A phenylalanine flanked by a tryptophan, on a strand near the C-terminus, marks this site on a substrate-binding periplasmic protein from Pyramidobacter piscolens.

Target sequence: MKKTADISNLHWRSLRQNSENNAQKGKDPVMKLKVCADLFPPYQYFDKQGNITGSDYEKVASILCESGYELDVTIADWAVISADFENGVYDVIFQIQDTPERLKKFFLSDKLRDAVTEVVTLQEELAGISAYSKLERYSVGVIDGFANGNAIDELAPECKRYFASSQELLDALDAGMVDCIVCDQGVRNYLRKQVARYRIADALTYLRPLYVMFHDRRLRDRFNEVMRQRRWFSKVAPLYGQV

Starting minibinder, 66 residues: MIYEFKAPYLLESDGEKLKVEVLSIFDTIQENEDGELAYDVKVRDEDGKEEWVLVLKEAAEIILND

The predicted pose of the binder on its target:
Amino acid sequence: MKKTADISNLHWRSLRQNSENNAQKGKDPVMKLKVCADLFPPYQYFDKQGNITGSDYEKVASILCESGYELDVTIADWAVISADFENGVYDVIFQIQDTPERLKKFFLSDKLRDAVTEVVTLQEELAGISAYSKLERYSVGVIDGFANGNAIDELAPECKRYFASSQELLDALDAGMVDCIVCDQGVRNYLRKQVARYRIADALTYLRPLYVMFHDRRLRDRFNEVMRQRRWFSKVAPLYGQV
Amino acid sequence: MIYEFKAPYLLESDGEKLKVEVLSIFDTIQENEDGELAYDVKVRDEDGKEEWVLVLKEAAEIILND
């Protein structure tokens, strides 16, 4: 499913005014960026009203808007948007791992966040495994076309079963079609709230850095500058009795 | 996750103070170059200005556990 967001929420309207003021100063038109990502809840998806939302979307959009840009955001199937990004249809794509090919062809931001990747099972014995090589004795479910980065990608192909989506991956685990799955922690929590049956092979949990990818180096550098300038706070106190 | 934040909060760092409503907090944790862990938190200040800030993990857990 593909949907181009009409960024008309209050946040966008506020930043639109600032962007117009910046354009007047430089006498250049306000730059409008075409931004894309795949449908991947809870990171980028559509809310009940059909508006684009999600934690990665909100972070990327806020940084780009603070960088002085108006946005035209499209969330659609990976195969379509990745090809269109390569062909210059989009200026920005997010939810991206740093592969050697991408590092050669494009400009990647500083790290946006770490994704937490888990090996999830229903089997107590498997949850105790402490080395990836021991997964070779099992049937391991993975998403077709995902780069899981590290020893998972290097596992013998015959021990891996391929699925089209995280939903199918979790369904296959639940049905006993595979012994374990490699799954994003946030996606698992989103799709399977409060499932006590799952065990995590904690020793095999790992982080995958994620980036935002650009055709334009100066846009990438501006994005990084804004991201670096975010304010840090070290203490929090509730303000009781003050509404 | 469904959440409603209980109160305005005072955020502090190095003498800077900011009174906010918390609008959103992500359960993913960022690490900076110094190894410090922080949550991304969307806040609204007293003037209605919204922004994303970084709140150290231990401090952000006060909001999450409130």
């Amino acid at each position: 499913m593909k949907k181009t967001a009409d960024i008309s929420n209050l946040h966008w309207r506020s930043l639109r005014q600032n962007s117009e003021n910046n354009a007047q100063k430089g006498k250049d038109p306000v730059m409008k960026l075409k931004v894309c990502a795949d449908l991947f809840p809870p990171y980028q998806y559509f809310d009940k009203q059909g508006n684009i939302t999600g934690s990665d979307y909100e972070k990327v959009a806020s940084i780009l808007c603070e960088s002085g840009y108006e946005l035209d955001v499209t969330i659609a199937d990976w195969a379509v948007i990745s090809a269109d990004f390569e062909n210059g249809v989009y200026d920005v794509i997010f939810q991206i791992q740093d592969t050697p090919e991408r590092l050669k062809k494009f400009f990647l931001s500083d790290k946006l966040r770490d994704a937490v990747t888990e090996v999830v099972t229903l089997q107590e014995e498997l949850a105790g495994i402490s080395a990836y090589s021991k997964l070779e004795r099992y049937s391991v479910g993975v998403i077709d076309g995902f780069a899981n980065g590290n020893a998972i990608d290097e596992l013998a192909p015959e021990c891996k079963r391929y699925f089209a989506s995280s939903q199918e991956l979790l369904d296959a685990l639940d049905a006993g079609m595979v012994d374990c799955i490699v799954c994003d922690q946030g996606v698992r929590n989103y799709l399977r709230k409060q499932v006590a049956r799952y065990r995590i092979a904690d020793a095999l949990t790992y982080l995958r850095p994620l980036y935002v990818m650009f055709h334009d180096r100066r846009l990438r550098d501006r994005f990084n500058e804004v991201m670096r300038q975010r304010r840090w706070f070290s203490k929090v106190a509730p303000l009781y009795g003050q509404v | 996750m469904i959440y409603e934040f209980k109160a305005p909060y005072l955020l502090e760092s190095d003498g800077e103070k900011l009174k906010v409503e918390v609008l959103s907090i992500f359960d993913t944790i960022q690490e900076n170059e110094d190894g410090e862990l922080a949550y991304d938190v969307k806040v609204r200040d007293e003037d209605g200005k919204e922004e994303w800030v970084l709140v150290l993990k231990e401090a952000a857990e006060i909001i999450l556990n409130d």

The binder pairs two of its strands with the target stretch around Trp232 and Phe233. All structures and binding effects here are computed predictions, not measurements. Each mutant makes two changes to the binder, starting from the best design so far.

Problem: Would T28Y with W52H be a step backward for this binder?

Solution: No, the prediction is more like standing still, and neither change is kept. Binder Tyr28 still lies against target Arg113, and also reaches target Lys59 and hydrogen-bonds to the backbone of target Ser55. Binder His52 keeps the tryptophan's partners and adds target Glu58. Binder Asp40 loses its salt bridge to target Lys59, perhaps cancelling these gains.

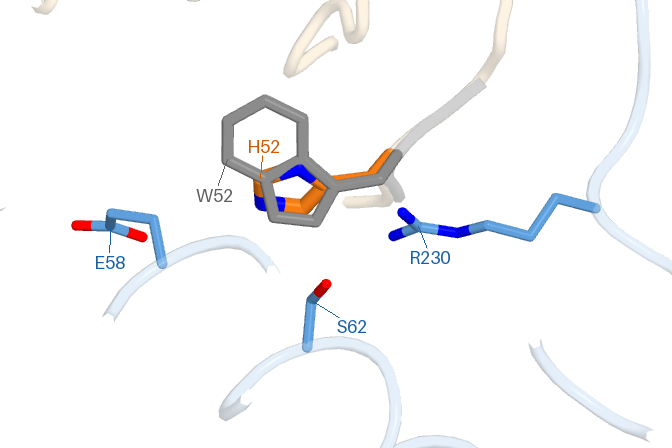
W52H, with the old side chain gray, the new one orange, and target Glu58, Ser62 and Arg230 blue. Dashes in these pictures mark polar contacts in a single prediction; only those that persist from model to model count as bonds in the text.

Problem: What verdict would you give Y9F with D66N?

Solution: Neutral; predicted binding is flat, and the mutant is set aside. Binder Phe9 covers target Val236 and Pro238 as tyrosine does, suggesting the hydroxyl is dispensable. Binder Asn66 hydrogen-bonds to target Tyr240 without evident net benefit.

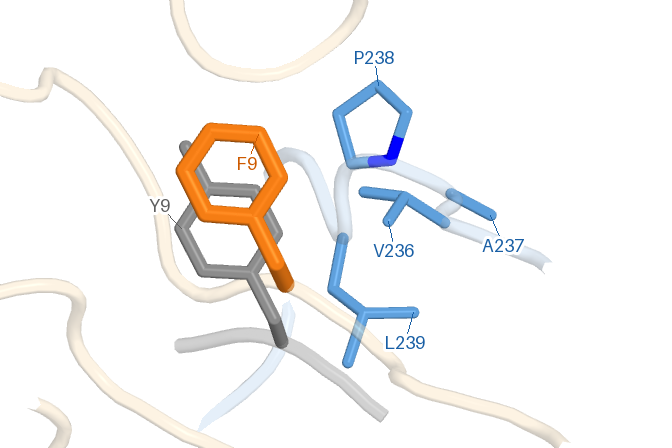
Y9F beside target Val236 through Leu239.

Problem: How would you characterise the outcome of P8K with L54N?

Solution: Improved predicted binding, so both changes carry forward. Both strand positions keep their backbone hydrogen bonds, though binder Lys8 gives up packing against target Leu239, and binder Asn54 against target Arg230. Binder Ile29 gains a backbone bond to target Asp114, which may explain the improvement, but neither change can be credited alone.

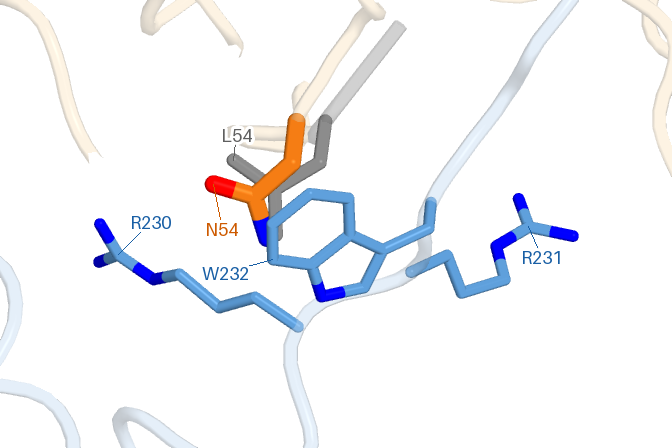
L54N beside target Arg230, Arg231 and Trp232.

Problem: Does F26Q with L37I sacrifice binding strength?

Solution: Yes, predicted strength falls sharply, and both are dropped. Binder Phe26 rests against Ser55 and Glu58 on a target helix, whereas glutamine offers only a hydrogen bond to that glutamate. The backbone bond to target Asp114 also disappears. Binder position 37 has no stable contact either way, making the missing ring the likelier cause.

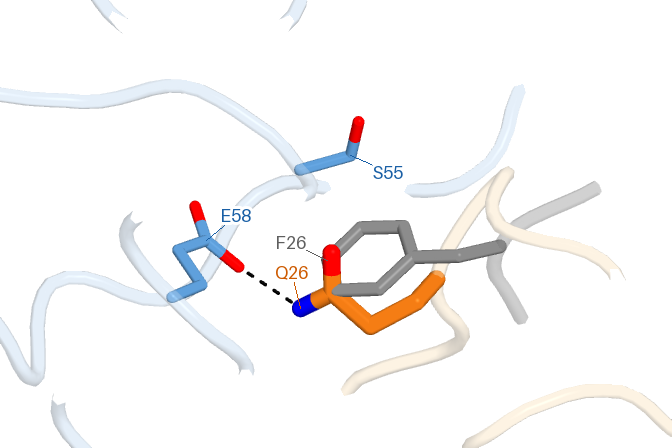
F26Q beside target Ser55 and Glu58.

Problem: Would I2L with N54L tighten or loosen the grip on the target?

Solution: Loosen it, as modelled, so neither stays. Binder position 2 makes no lasting contact, and Leu54 keeps asparagine's backbone bonds and its contact with target Trp232. The cost may be indirect: binder Phe26 leaves target Glu58 and binder Ile62 leaves target Pro238, although new packing appears at target Tyr240.

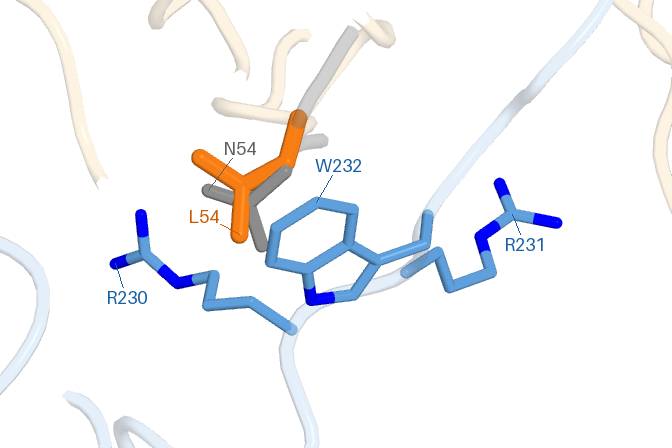
N54L beside target Arg230, Arg231 and Trp232.

Problem: Would L10E with V53I be a step backward?

Solution: No, predicted binding holds about level, and the best design so far stands. Binder Glu10 retains leucine's contact with target Leu239 and its backbone bond to target Ala237, an interaction that depends little on the side chain. Binder Ile53 stays on target Phe233 but leaves Arg231.

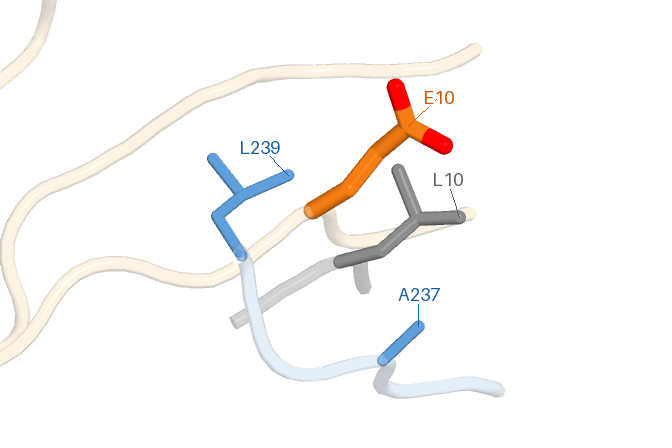
L10E beside target Ala237 and Leu239.

Problem: What is your verdict on I29Y with N54L?

Solution: Unfavourable; predicted binding goes down, and both are discarded. Binder Ile29 nestles against target Val116 and bonds to the Asp114 backbone. Tyrosine merely grazes this patch and loses the bond, perhaps because its ring fits poorly. Binder Leu54 keeps asparagine's contacts but may share the blame.

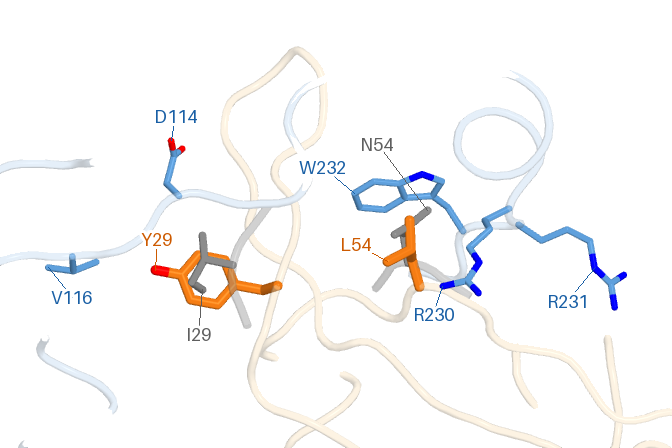
N54L and I29Y with target Asp114, Val116 and Arg230 through Trp232.

Problem: How would you describe binding after E50I with I62E?

Solution: Improved, by prediction, and this becomes the best design so far. Binder position 50 has no stable contact before or after, while Glu62, in the binder's helix, keeps target Val236 but releases Pro238. The benefit may arise elsewhere, as binder Ile2 settles onto target Gly54 and Ser55, and binder Tyr9 onto target Ala237.

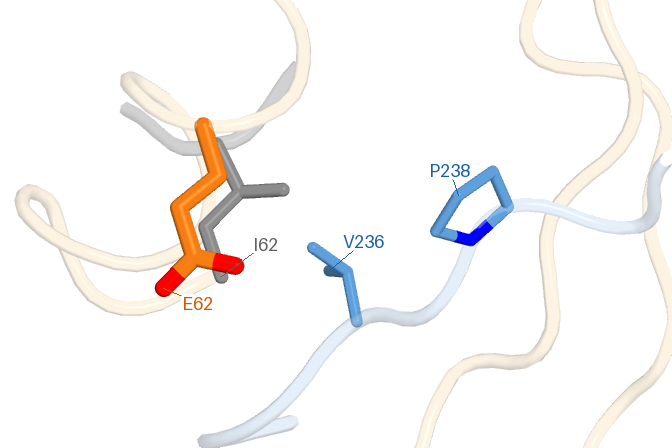
I62E beside target Val236 and Pro238.

Problem: Does I29V with L37F cost binding strength?

Solution: Yes, predicted strength drops, so neither is kept. Binder Val29 preserves the backbone bond to target Asp114 but, one carbon smaller, no longer reaches Val116. Binder Phe37 makes fuller contact with target Leu207, without rescuing the pair.

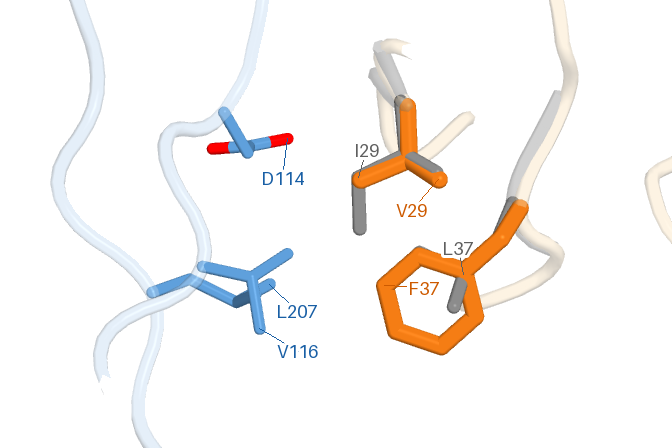
I29V and L37F with target Asp114, Val116 and Leu207.

Problem: Would S13H with Q30D tighten or loosen the grip?

Solution: Loosen it, in the prediction, and the mutant is dropped. Binder His13 adds target Trp232 and a hydrogen bond to Ser234, while binder Asp30 replaces glancing contacts with a salt bridge to target Lys59. However, binder Ile29 leaves target Val116, and binder Glu31 loses backbone hydrogen bonds to target Lys111 and Asp114. These losses plausibly outweigh the gains.

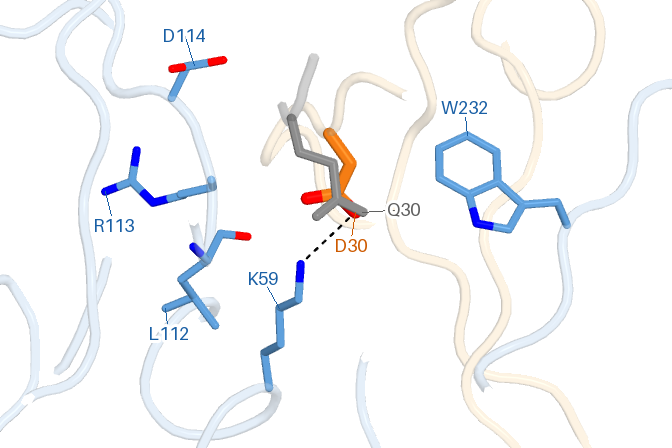
Q30D among target Lys59, Arg113, Asp114 and Trp232.

Problem: Would L11Y with N54L set this binder back?

Solution: Yes, predicted binding worsens greatly, and both are rejected. Binder Leu11 sits against target Phe233 and Val236, whereas tyrosine meets target Arg228 in a shifted pose. Binder Leu54 cannot make the side-chain hydrogen bond that asparagine here offers the target Arg231 backbone. A poor fit for the larger ring may drive the shift, though the effects are not separated.

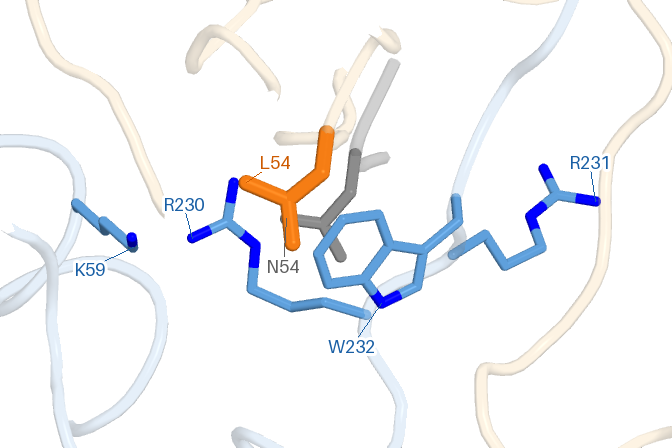
N54L with target Lys59 and Arg230 through Trp232.

Problem: What verdict does I25V with L37I earn?

Solution: Favourable; predicted binding goes up, and both carry forward. Neither new strand residue touches the target consistently, so direct contacts do not explain the gain. Binder Glu31 no longer sits close to target Asp114, which may ease repulsion between the two acids.

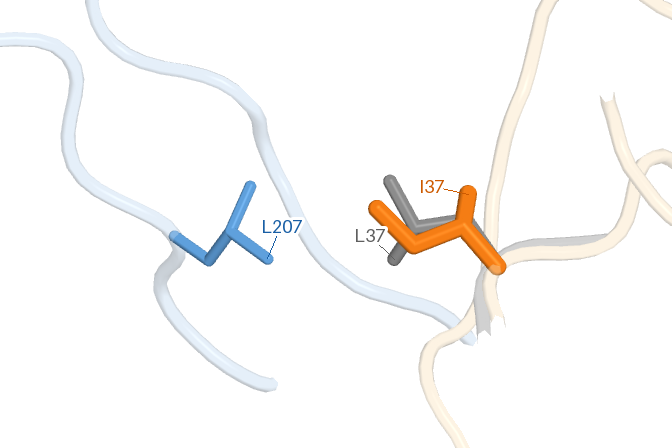
L37I with target Leu207.

Problem: How would you characterise the effect of E16Y with A59E?

Solution: Impaired predicted binding, so neither is retained. Binder Tyr16 trades a salt bridge with target Arg231 for a hydrogen bond and loses Phe233. Binder Glu59 bonds to the target Lys235 backbone but leaves Val236, as do binder Tyr9 and Glu62. Both lost charge pairing and poorer cover of the valine could contribute.

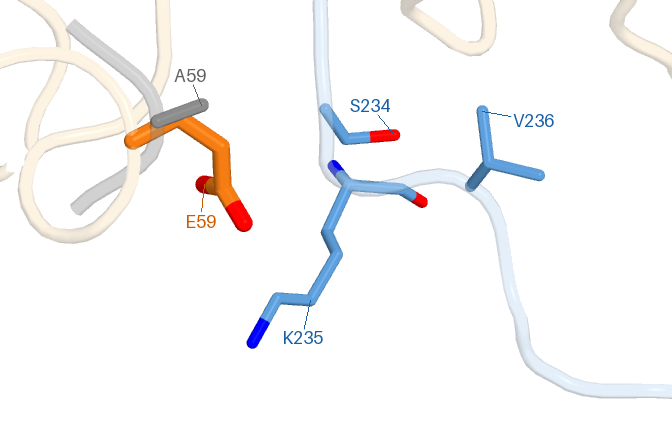
A59E beside target Ser234, Lys235 and Val236.

Problem: Does L11H with E16R sacrifice binding strength?

Solution: Yes, the predicted loss is large, and both are discarded. Neither new residue holds onto the target, and the binder shifts. Histidine is probably too polar for target Phe233 and Val236, while arginine puts a positive charge where glutamate pairs with target Arg231.

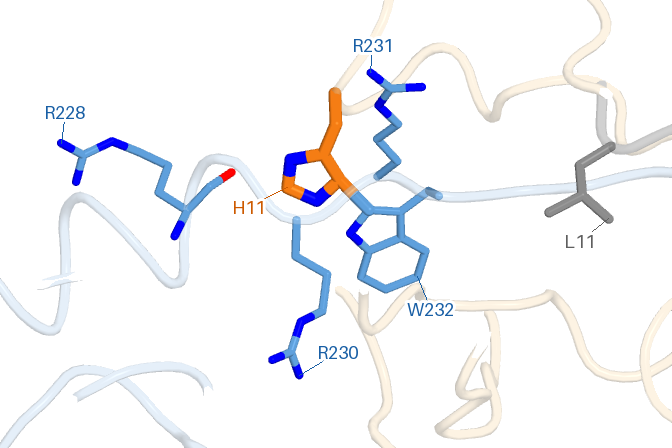
L11H, with the old binder laid onto the new pose, near target Arg228 and Arg230 through Trp232.

Problem: Would W52T with I63L tighten or loosen the hold on the target?

Solution: Loosen it, as computed, so neither stays. Binder Trp52 spans target Glu58, Lys59, Ser62 and Arg230. Threonine packs against only the lysine, although backbone hydrogen bonds link it to the serine and arginine. Binder Leu63 still meets target Val236, so losing the broad ring seems the likelier cause.

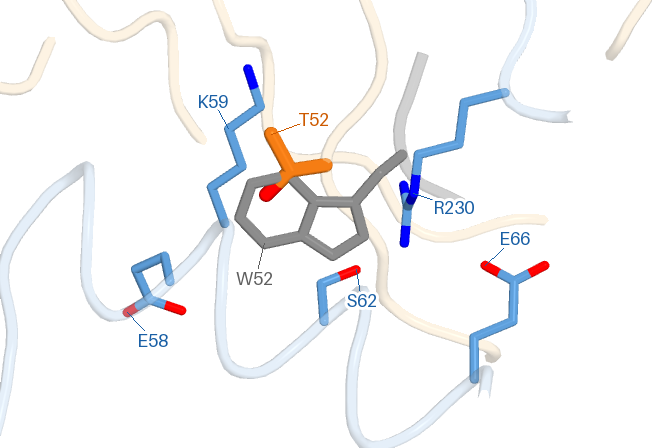
W52T beside target Glu58, Lys59, Ser62 and Arg230.

Problem: What verdict would you give I2F with I29A?

Solution: Unfavourable; expected binding declines, and the mutant is set aside. Binder Phe2 keeps target Ser55 but loses target Gly54 and Glu58. Binder Ala29 loses both target Val116 and the Asp114 backbone bond, suggesting that a methyl group is too small to anchor this strand.

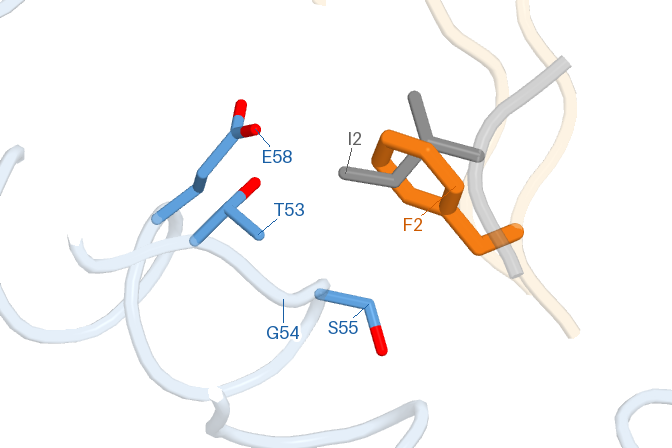
I2F beside target Thr53, Gly54, Ser55 and Glu58.

The best design overall carries P8K, I25V, L37I, E50I, L54N and I62E. It has a confidently modelled interface and is predicted to bind far better than the start.

Final sequence: MIYEFKAKYLLESDGEKLKVEVLSVFDTIQENEDGEIAYDVKVRDEDGKIEWVNVLKEAAEEILND

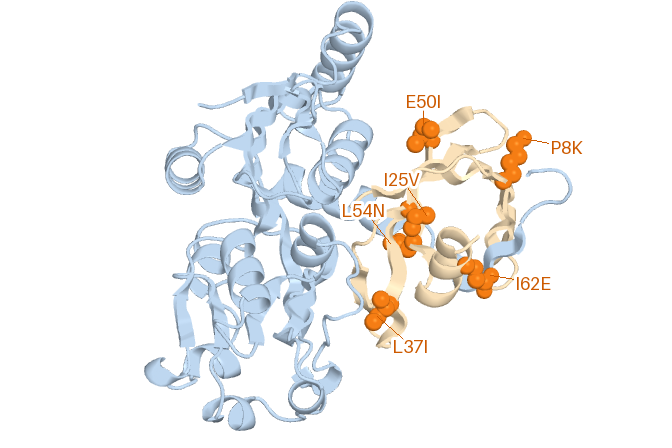
The final complex, with the target pale blue, the binder pale orange and the changed side chains as orange spheres.

The predictions favour backbone pairing along target Arg231 to Leu239, through binder positions 8, 10, 12, 54 and 56. Around this, they favour binder Leu11 on target Phe233 and Val236, an acid at binder position 16 facing target Arg231, and a small residue at binder position 59. Asparagine appears preferable to leucine at binder position 54, though that change never occurs alone.

Beyond this stretch, they favour aromatic rings at binder positions 26 and 52 against the target helix, with binder Ile2 alongside and binder Ile29 reaching target Val116. As inferences from paired changes, they argue against bulky or polar rings at binder position 11, resizing Ile29, removing the charge of Glu16, and gaining side-chain contacts at the expense of backbone bonds near target Asp114.